The surface covered here is a mostly helical patch of a TfoX/Sxy family DNA transformation protein from Caulobacteraceae. It offers leucines, valines and alanines to pack against, along with charged side chains and exposed backbone. The binder is a 118-residue nanobody. All structures and binding effects described here are computed, and none is measured.

Target sequence: MDRPVSELRGLGTVSSRLLASVGILRESDLRALGPVEAFARVRMAADPKVSLNLLYAMQAALLGIDWRQLAPEVRRALRDEALGQRPGRS

Starting nanobody: EVQLVESGGGLVQPGGSLTLSCAASGFLTPKDIGAWYRQAPGKKRELVAGVFFKNLTQYMDSVKGRFTISRDNAKNSVYLQMNSLRAEDTAVYYCAAFGANIRSTDYWGQGTLVTVSS

Predicted structure:
Amino acid sequence: MDRPVSELRGLGTVSSRLLASVGILRESDLRALGPVEAFARVRMAADPKVSLNLLYAMQAALLGIDWRQLAPEVRRALRDEALGQRPGRS
Amino acid sequence: EVQLVESGGGLVQPGGSLTLSCAASGFLTPKDIGAWYRQAPGKKRELVAGVFFKNLTQYMDSVKGRFTISRDNAKNSVYLQMNSLRAEDTAVYYCAAFGANIRSTDYWGQGTLVTVSS
């Protein structure tokens, strides 16, 4: 059973279209890549203004919780990792 | 392919402790996410704890301070140390992991039963 990403908790039509545009269609695609790399691909190839809320929503969806339930230190670490992938800007 | 097997459940009195183990048949990388879920009879499966990259942890509120999730990559294992157990912790506990080499959590195994009773 390998659900489309749109069926994961907290991911809807807008998030699914962004993920699809970078080749992430199914839950298994997202799990293999991880939310940090998925977010980076969306920023680079689809929407450079994408909100960090997408990053948090992907992590929470893989855990089966609402992204607001992620601990603040977990959200901070995810943000720092995702933003640290921008070469030449540090 | 990586398979995950839960163990360590049992009958324990309130206030007691148990360590649950989750052994992987393959290998786990530091970037893989390990997690424990539980399901009491008649209730939905719920996240108990997760351990992320850089050993960051996420706990459900009712277990914070009592449970500790950890992993040992040398042994391809994820652990849940449960202290100060309460009757409401009685459930079947399931291990899950996520990553490039890890199966989806949609394929739950048998789990390991924890019963907290006087």

Numbering runs sequentially along each chain, with no antibody scheme. At the start, the binder's CDR2 lays F52, F53 and L56 across target L63, V74, A77 and L78, while its K54 pairs with target E81 and its Q58 hydrogen-bonds to target backbone. Framework residues Y37 and L47 also meet target L63, and CDR3 reaches target R31 and M1. Each step mutates the best binder so far, called the parent.

Q: Would you expect F53N to help this binder engage the target?

A: No, predicted engagement seems unaffected, and the parent stays. The CDR2 phenylalanine rests against target A77, L78 and E81, whereas asparagine finds no lasting partner. Binder L47 and L56 each lose some packing too. The contacts do not explain why these losses cost so little.

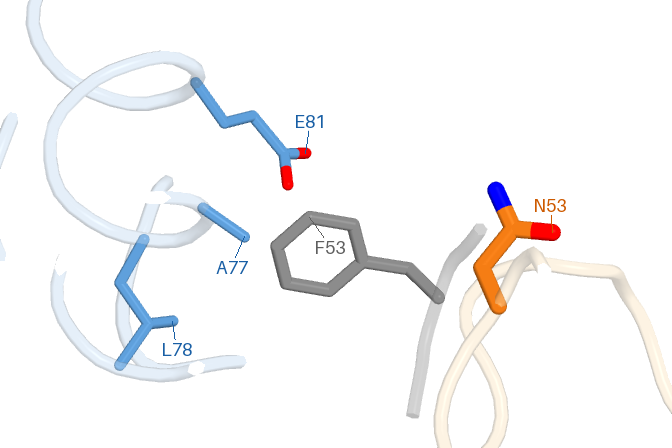
F53N beside target A77, L78 and E81, with the old side chain gray, the new one orange and target residues blue. Throughout, dashed lines are the polar contacts of just the one model drawn; the text follows the consensus of the predictions, so the two can differ.

Q: Is binding increased, decreased or unchanged by F52H/L56R/D106M/Y107V?

A: Decreased, by prediction, and the set is dropped. In the parent, F52 lies against target Q59, L63 and V74, L56 against target V74 and A77, and D106 against target M1, while Y107 has no regular partner. The variant cannot be placed reliably. Polar side chains may suit CDR2's greasy patch poorly, but no mutation is isolated.

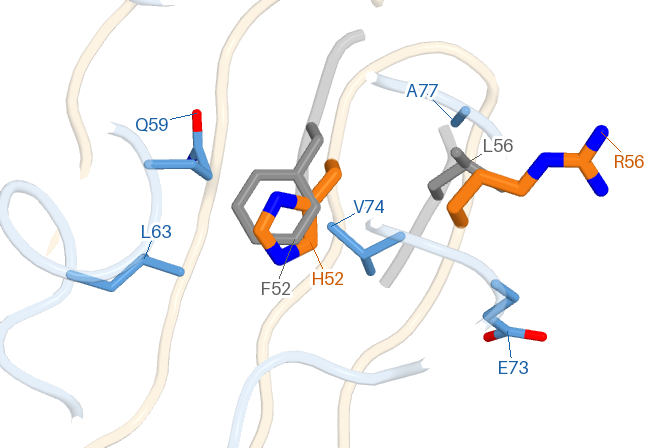
F52H and L56R with target Q59, L63, V74 and A77.

Q: Which direction does affinity for the target move with A100I?

A: Nowhere; computed affinity stays put, so alanine remains. This CDR3 residue grazes target R31 and A32, and isoleucine only grazes A32. The extra carbons apparently find nothing to fill.

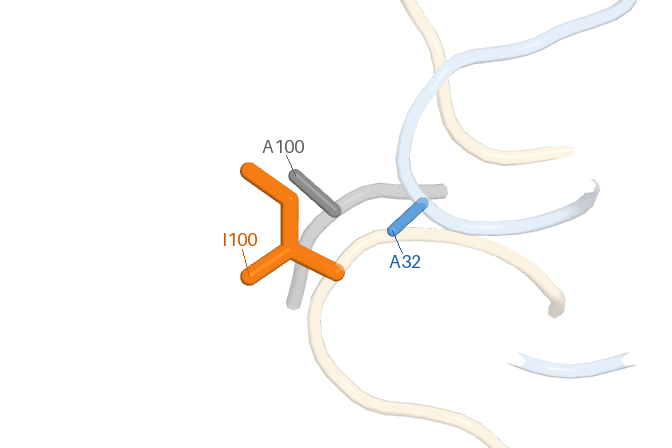
A100I next to target A32.

Q: Is the L56I variant predicted to strengthen or weaken binding?

A: It is predicted to strengthen it, and becomes the parent. Leucine at this CDR2 position contacts target V74 and A77. Isoleucine keeps both and adds target E73. The two are equally large, but isoleucine branches nearer the backbone, which may fit it more closely to this helix.

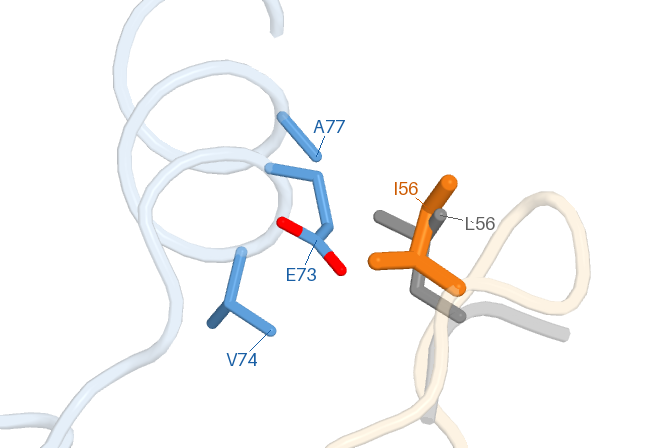
L56I with target E73, V74 and A77.

Q: Would you expect K54D to help engagement?

A: No, modelled engagement is about the same, and lysine stays. Its initial salt bridge to target E81 is only a glancing contact in this parent. Aspartate loses even that, and binder F53 comes off target L78. A marginal pairing may be why CDR2 tolerates the charge reversal.

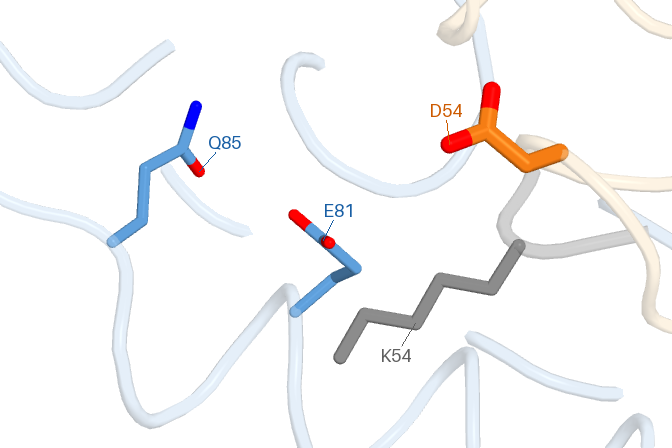
K54D with target E81 and Q85.

Q: How would you classify binding after D106W: increased, decreased or unchanged?

A: Decreased in the prediction, so the parent stands. The CDR3 aspartate only brushes target M1 and D2, while tryptophan settles against target R31. Aromatic rings often pair well with arginine, so the new contact does not account for the decline.

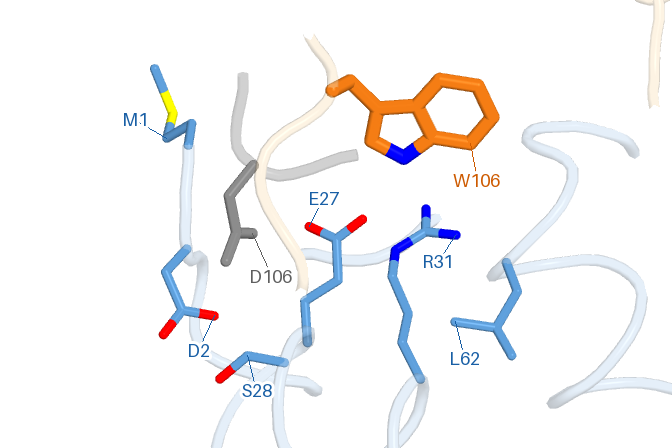
D106W among target M1, D2, E27 and R31.

Q: Which way does affinity move with F52N?

A: Steeply downward, as computed, and phenylalanine is retained. Its ring sits on target Q59, L63 and V74, and with asparagine no dependable bound arrangement emerges. A small polar amide probably cannot cover that nonpolar surface. The same exchange is tolerated at binder position 53, so neighboring rings can matter very differently.

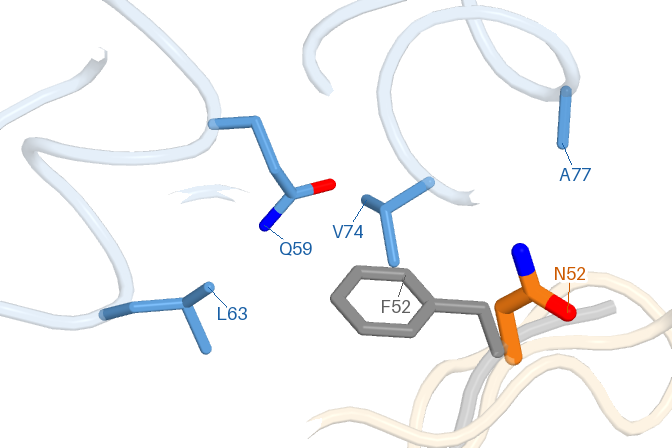
F52N overlaid on the parent's pose, with target Q59, L63, V74 and A77.

Q: Should I56D/G99M/A100V/D106R strengthen or weaken binding?

A: It is predicted to weaken it greatly, and is discarded. Parent I56 presses on target E73, V74 and A77. In CDR3, G99 and A100 skim the area of target A32, and D106 skims the target's N terminus. The variant's placement is uncertain. Aspartate near target E73 could bring repulsion as well as lost packing, though the other mutations may share the blame.

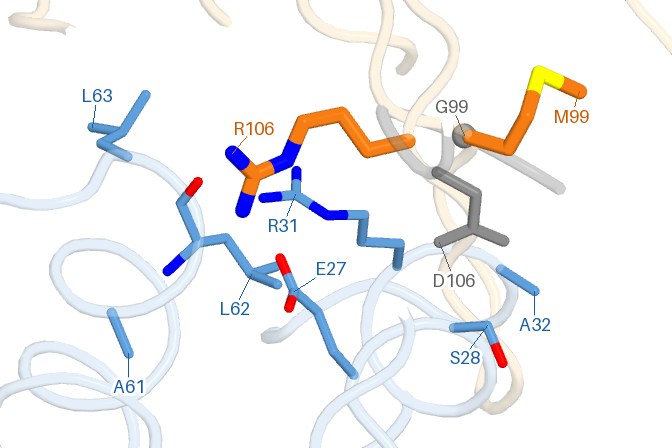
D106R and G99M overlaid on the parent's pose, with target E27, R31, A32 and L62.

Q: Would you expect F52L/F53G/F98L/R103D to help the binder engage?

A: No, it should severely hinder engagement, by prediction, and the parent stays. The set removes both CDR2 rings, which cover target residues including L63, V74 and L78, and the CDR3 ring on target R31. Binder R103 has no lasting contact in this parent. No convincing complex results, plausibly because so much aromatic surface goes at once.

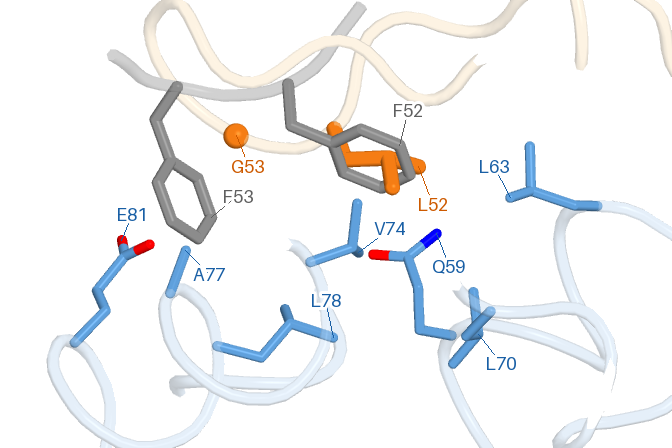
F52L and F53G with target Q59, L63, V74, L78 and E81.

Q: Does F52N/I56V/R103K/D106A leave binding increased, decreased or unchanged?

A: Predicted binding is greatly decreased, and nothing is kept. Binder F52 and I56 both lean on target V74, whereas binder R103 and D106 make little or no contact. The variant has no trustworthy pose. F52N does similar damage alone, so it could suffice here.

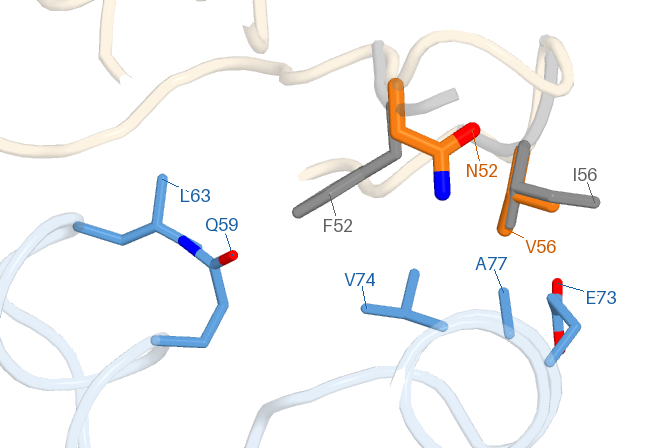
F52N and I56V overlaid on the parent's pose, with target Q59, L63, E73, V74 and A77.

Q: Where does affinity go with I33Y/K54H/F98Q/A100Y?

A: Nowhere much in the model, so the parent is unchanged. In CDR1, I33 hardly reaches target Q59, while tyrosine hydrogen-bonds to target R31 and the L62 backbone and lies against L62 and L63. Binder Q98 keeps the old ring's contact with target R31 and adds a bond to its backbone, and binder Q58 gains packing with target A71. Binder H54, like lysine, grazes target E81, and Y100 loses alanine's faint touch on target A32. New hydrogen bonds may only repay the cost of displacing water, or the mutations may offset one another.

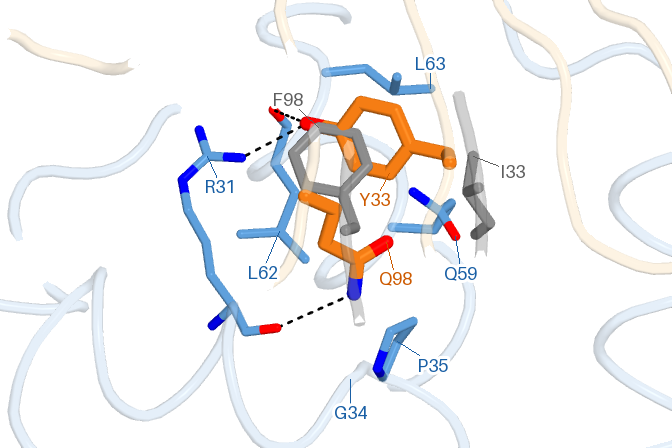
F98Q and I33Y with target R31, Q59, L62 and L63.

Q: Is S104P predicted to strengthen or weaken binding?

A: Predicted to strengthen it, and proline joins I56 in the parent. The CDR3 serine has no steady partner, but proline rests on target S28, and binder Y107 now meets target R31. Proline restricts the backbone, so it may also hold the loop in a useful shape.

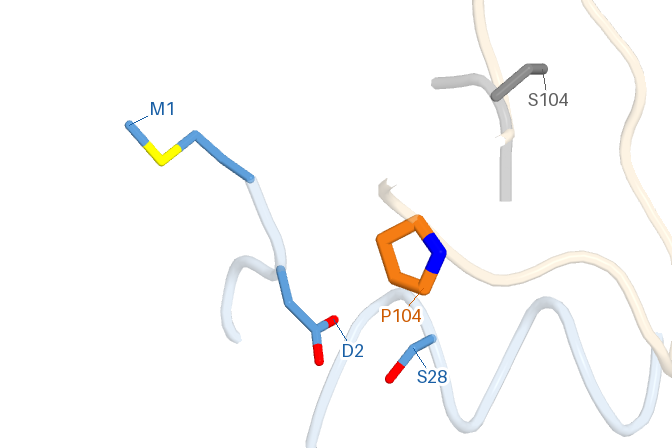
S104P with target M1, D2 and S28, the old binder overlaid on the new pose.

Q: Would you expect A100N to help engagement?

A: No, it is expected to hinder it, and alanine stays. Alanine lightly touches target R31 and A32, and asparagine only A32. Elsewhere, binder Y107 leaves target R31, and binder K54 loses the salt bridge to target E81 that this parent shows. The effect may therefore be indirect, through how the binder sits.

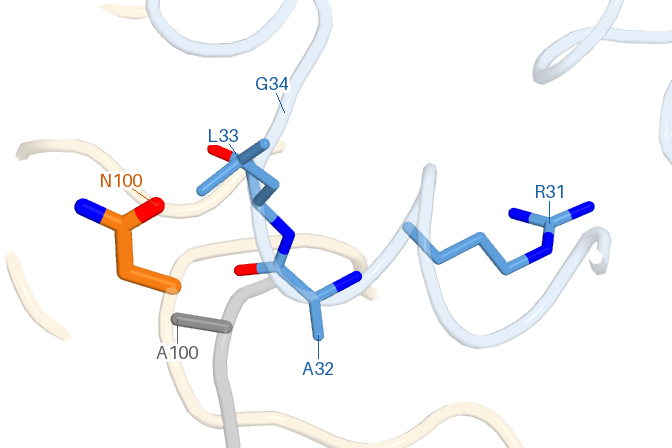
A100N with target R31, A32, L33 and G34.

Q: Would you class binding with L28I/K31I/I33T/D106T as increased, decreased or unchanged?

A: Increased, as modelled, and the whole set is carried forward. In CDR1, I33 only brushes target Q59 and L63, whereas threonine, with its small polar side chain, hydrogen-bonds to Q59. Binder positions 28, 31 and 106 have no stable contact before or after.

Binder F53 trades target A77 for V36, binder Q58 gains packing with target A71, and binder F98 reaches target L62. Binder K54 loses its bridge to target E81, and binder M60 leaves target I65. The threonine bond is an appealing explanation, but this step cannot assign the credit.

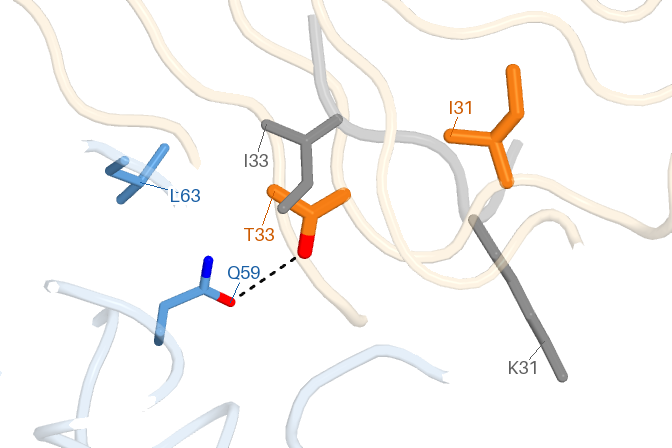
I33T and K31I with target Q59 and L63.

Q: Which direction does affinity take with N101G?

A: Sharply downward in the prediction, so asparagine remains. Both versions of this CDR3 residue bond backbone to backbone with target A32, and the only loss is between binder I56 and target A77. That hardly explains so large a drop. Glycine may make the loop too flexible.

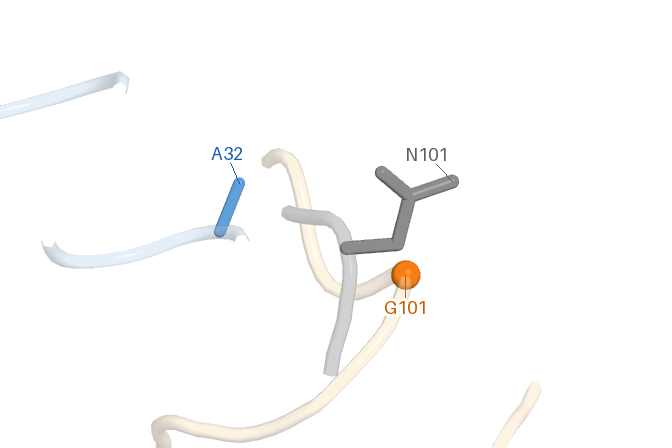
N101G next to target A32.

Q: Is I56L predicted to strengthen or weaken binding?

A: Predicted to weaken it greatly, and isoleucine is kept. It spans target E73, V74 and A77, while the restored leucine holds only E73. Together with the earlier L56I step, this suggests that shape matters here beyond simple hydrophobicity.

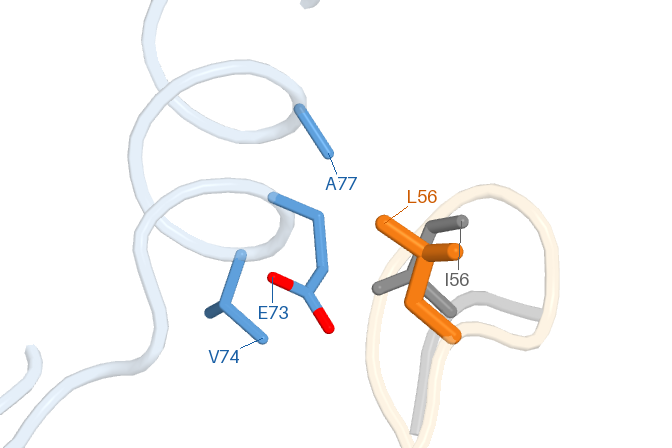
I56L with target E73, V74 and A77.

Q: Would you expect A100N to help the present parent engage the target?

A: No, it is predicted to hinder engagement severely, and is dropped again. Faint contacts with target R31 and A32 become faint contacts with A32 and L33, and binder R103 loses a salt bridge to target D29. Since an earlier parent tolerates isoleucine here, bulk alone is an unlikely cause. Asparagine may instead disturb the arrangement of CDR3.

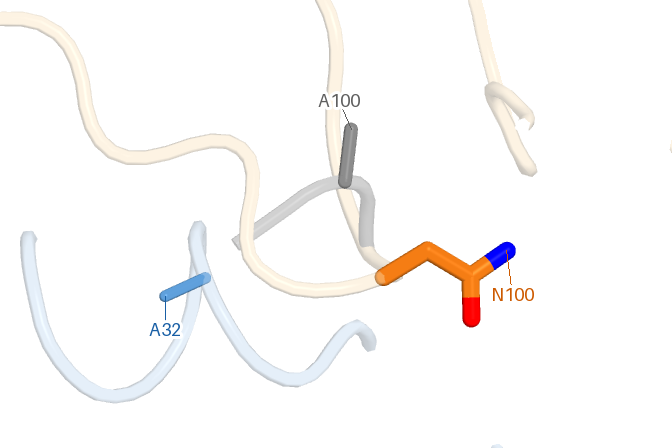
A100N beside target A32.

Q: Is binding increased, decreased or unchanged with F52L/F53I/I56V/G99N?

A: Decreased, as computed, and the parent stands. Each smaller CDR2 side chain covers less: position 52 loses target Q59, position 53 loses target V36 and L78, and position 56 loses target E73. In CDR3, N99 lacks glycine's backbone bond to target R31. The binder shifts, its K54 regaining the bridge to target E81 while its T33 loses the bond to target Q59. No single mutation can be blamed.

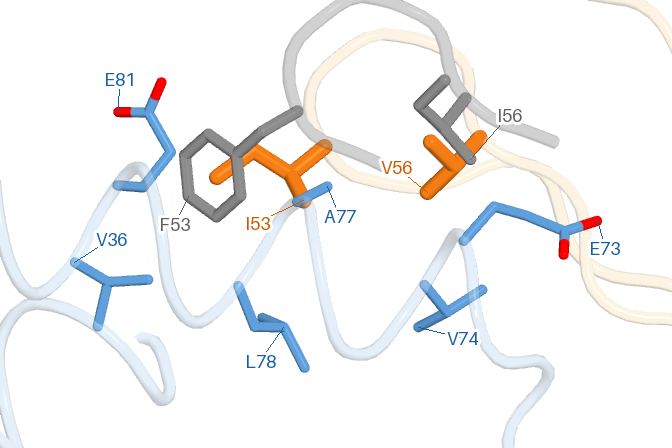
F53I and I56V with target V36, E73, V74, A77, L78 and E81.

Q: Which way does affinity move with T105Y?

A: Far downward, by prediction, so threonine stays. It has no persistent contact from its place in CDR3, whereas tyrosine reaches target E27. Binder F53 regains target A77, but binder T33 loses its hydrogen bond to target Q59, and binder Y107 lets go of target D2. Making room for the ring may cost more than its contact returns.

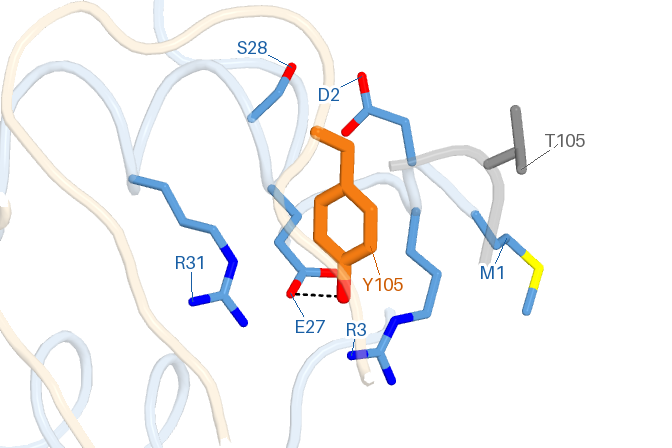
T105Y with target M1, D2, E27 and R31, the old binder overlaid on the new pose.

The best design overall carries L28I/K31I/I33T/L56I/S104P/D106T. It is predicted to bind far better than the start, with a confidently modelled interface.

Final nanobody: EVQLVESGGGLVQPGGSLTLSCAASGFITPIDTGAWYRQAPGKKRELVAGVFFKNITQYMDSVKGRFTISRDNAKNSVYLQMNSLRAEDTAVYYCAAFGANIRPTTYWGQGTLVTVSS

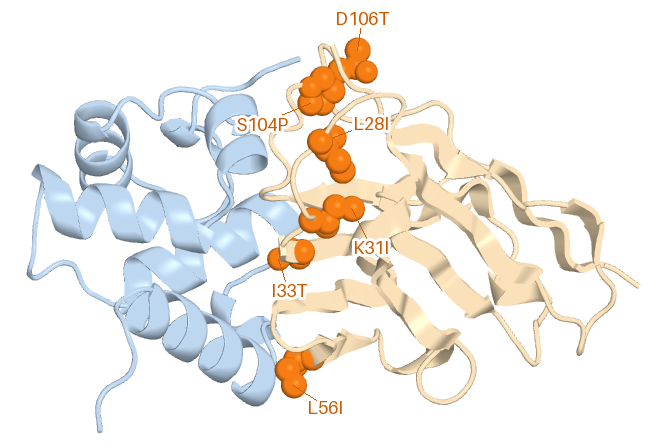
The whole final complex, with the target pale blue, the binder pale orange and side chains that differ from the start as orange spheres.

What does this target want from a binder? The predictions favor a nonpolar CDR2 face, with phenylalanine at 52 over target Q59, L63 and V74, and isoleucine at 56 along target E73, V74 and A77. Binder positions 53 and 54 are more forgiving where tested alone. Binder Y37 and Q58 bond to target backbone and binder L47 adds packing, though none of these is varied. A threonine at binder 33, bonding to target Q59, belongs to a favored set.

In CDR3, the predictions favor proline at 104, asparagine at 101 and a nonpolar residue such as alanine at 100. This loop bonds through the backbones of G99 and N101 to target R31 and A32, pairs its R103 with target D29, and sets its F98 and Y107 against target R31.

They disfavor asparagine at binder 52 or 100, leucine at 56, glycine at 101, and large aromatics at 105 or 106, even when those rings make new contacts.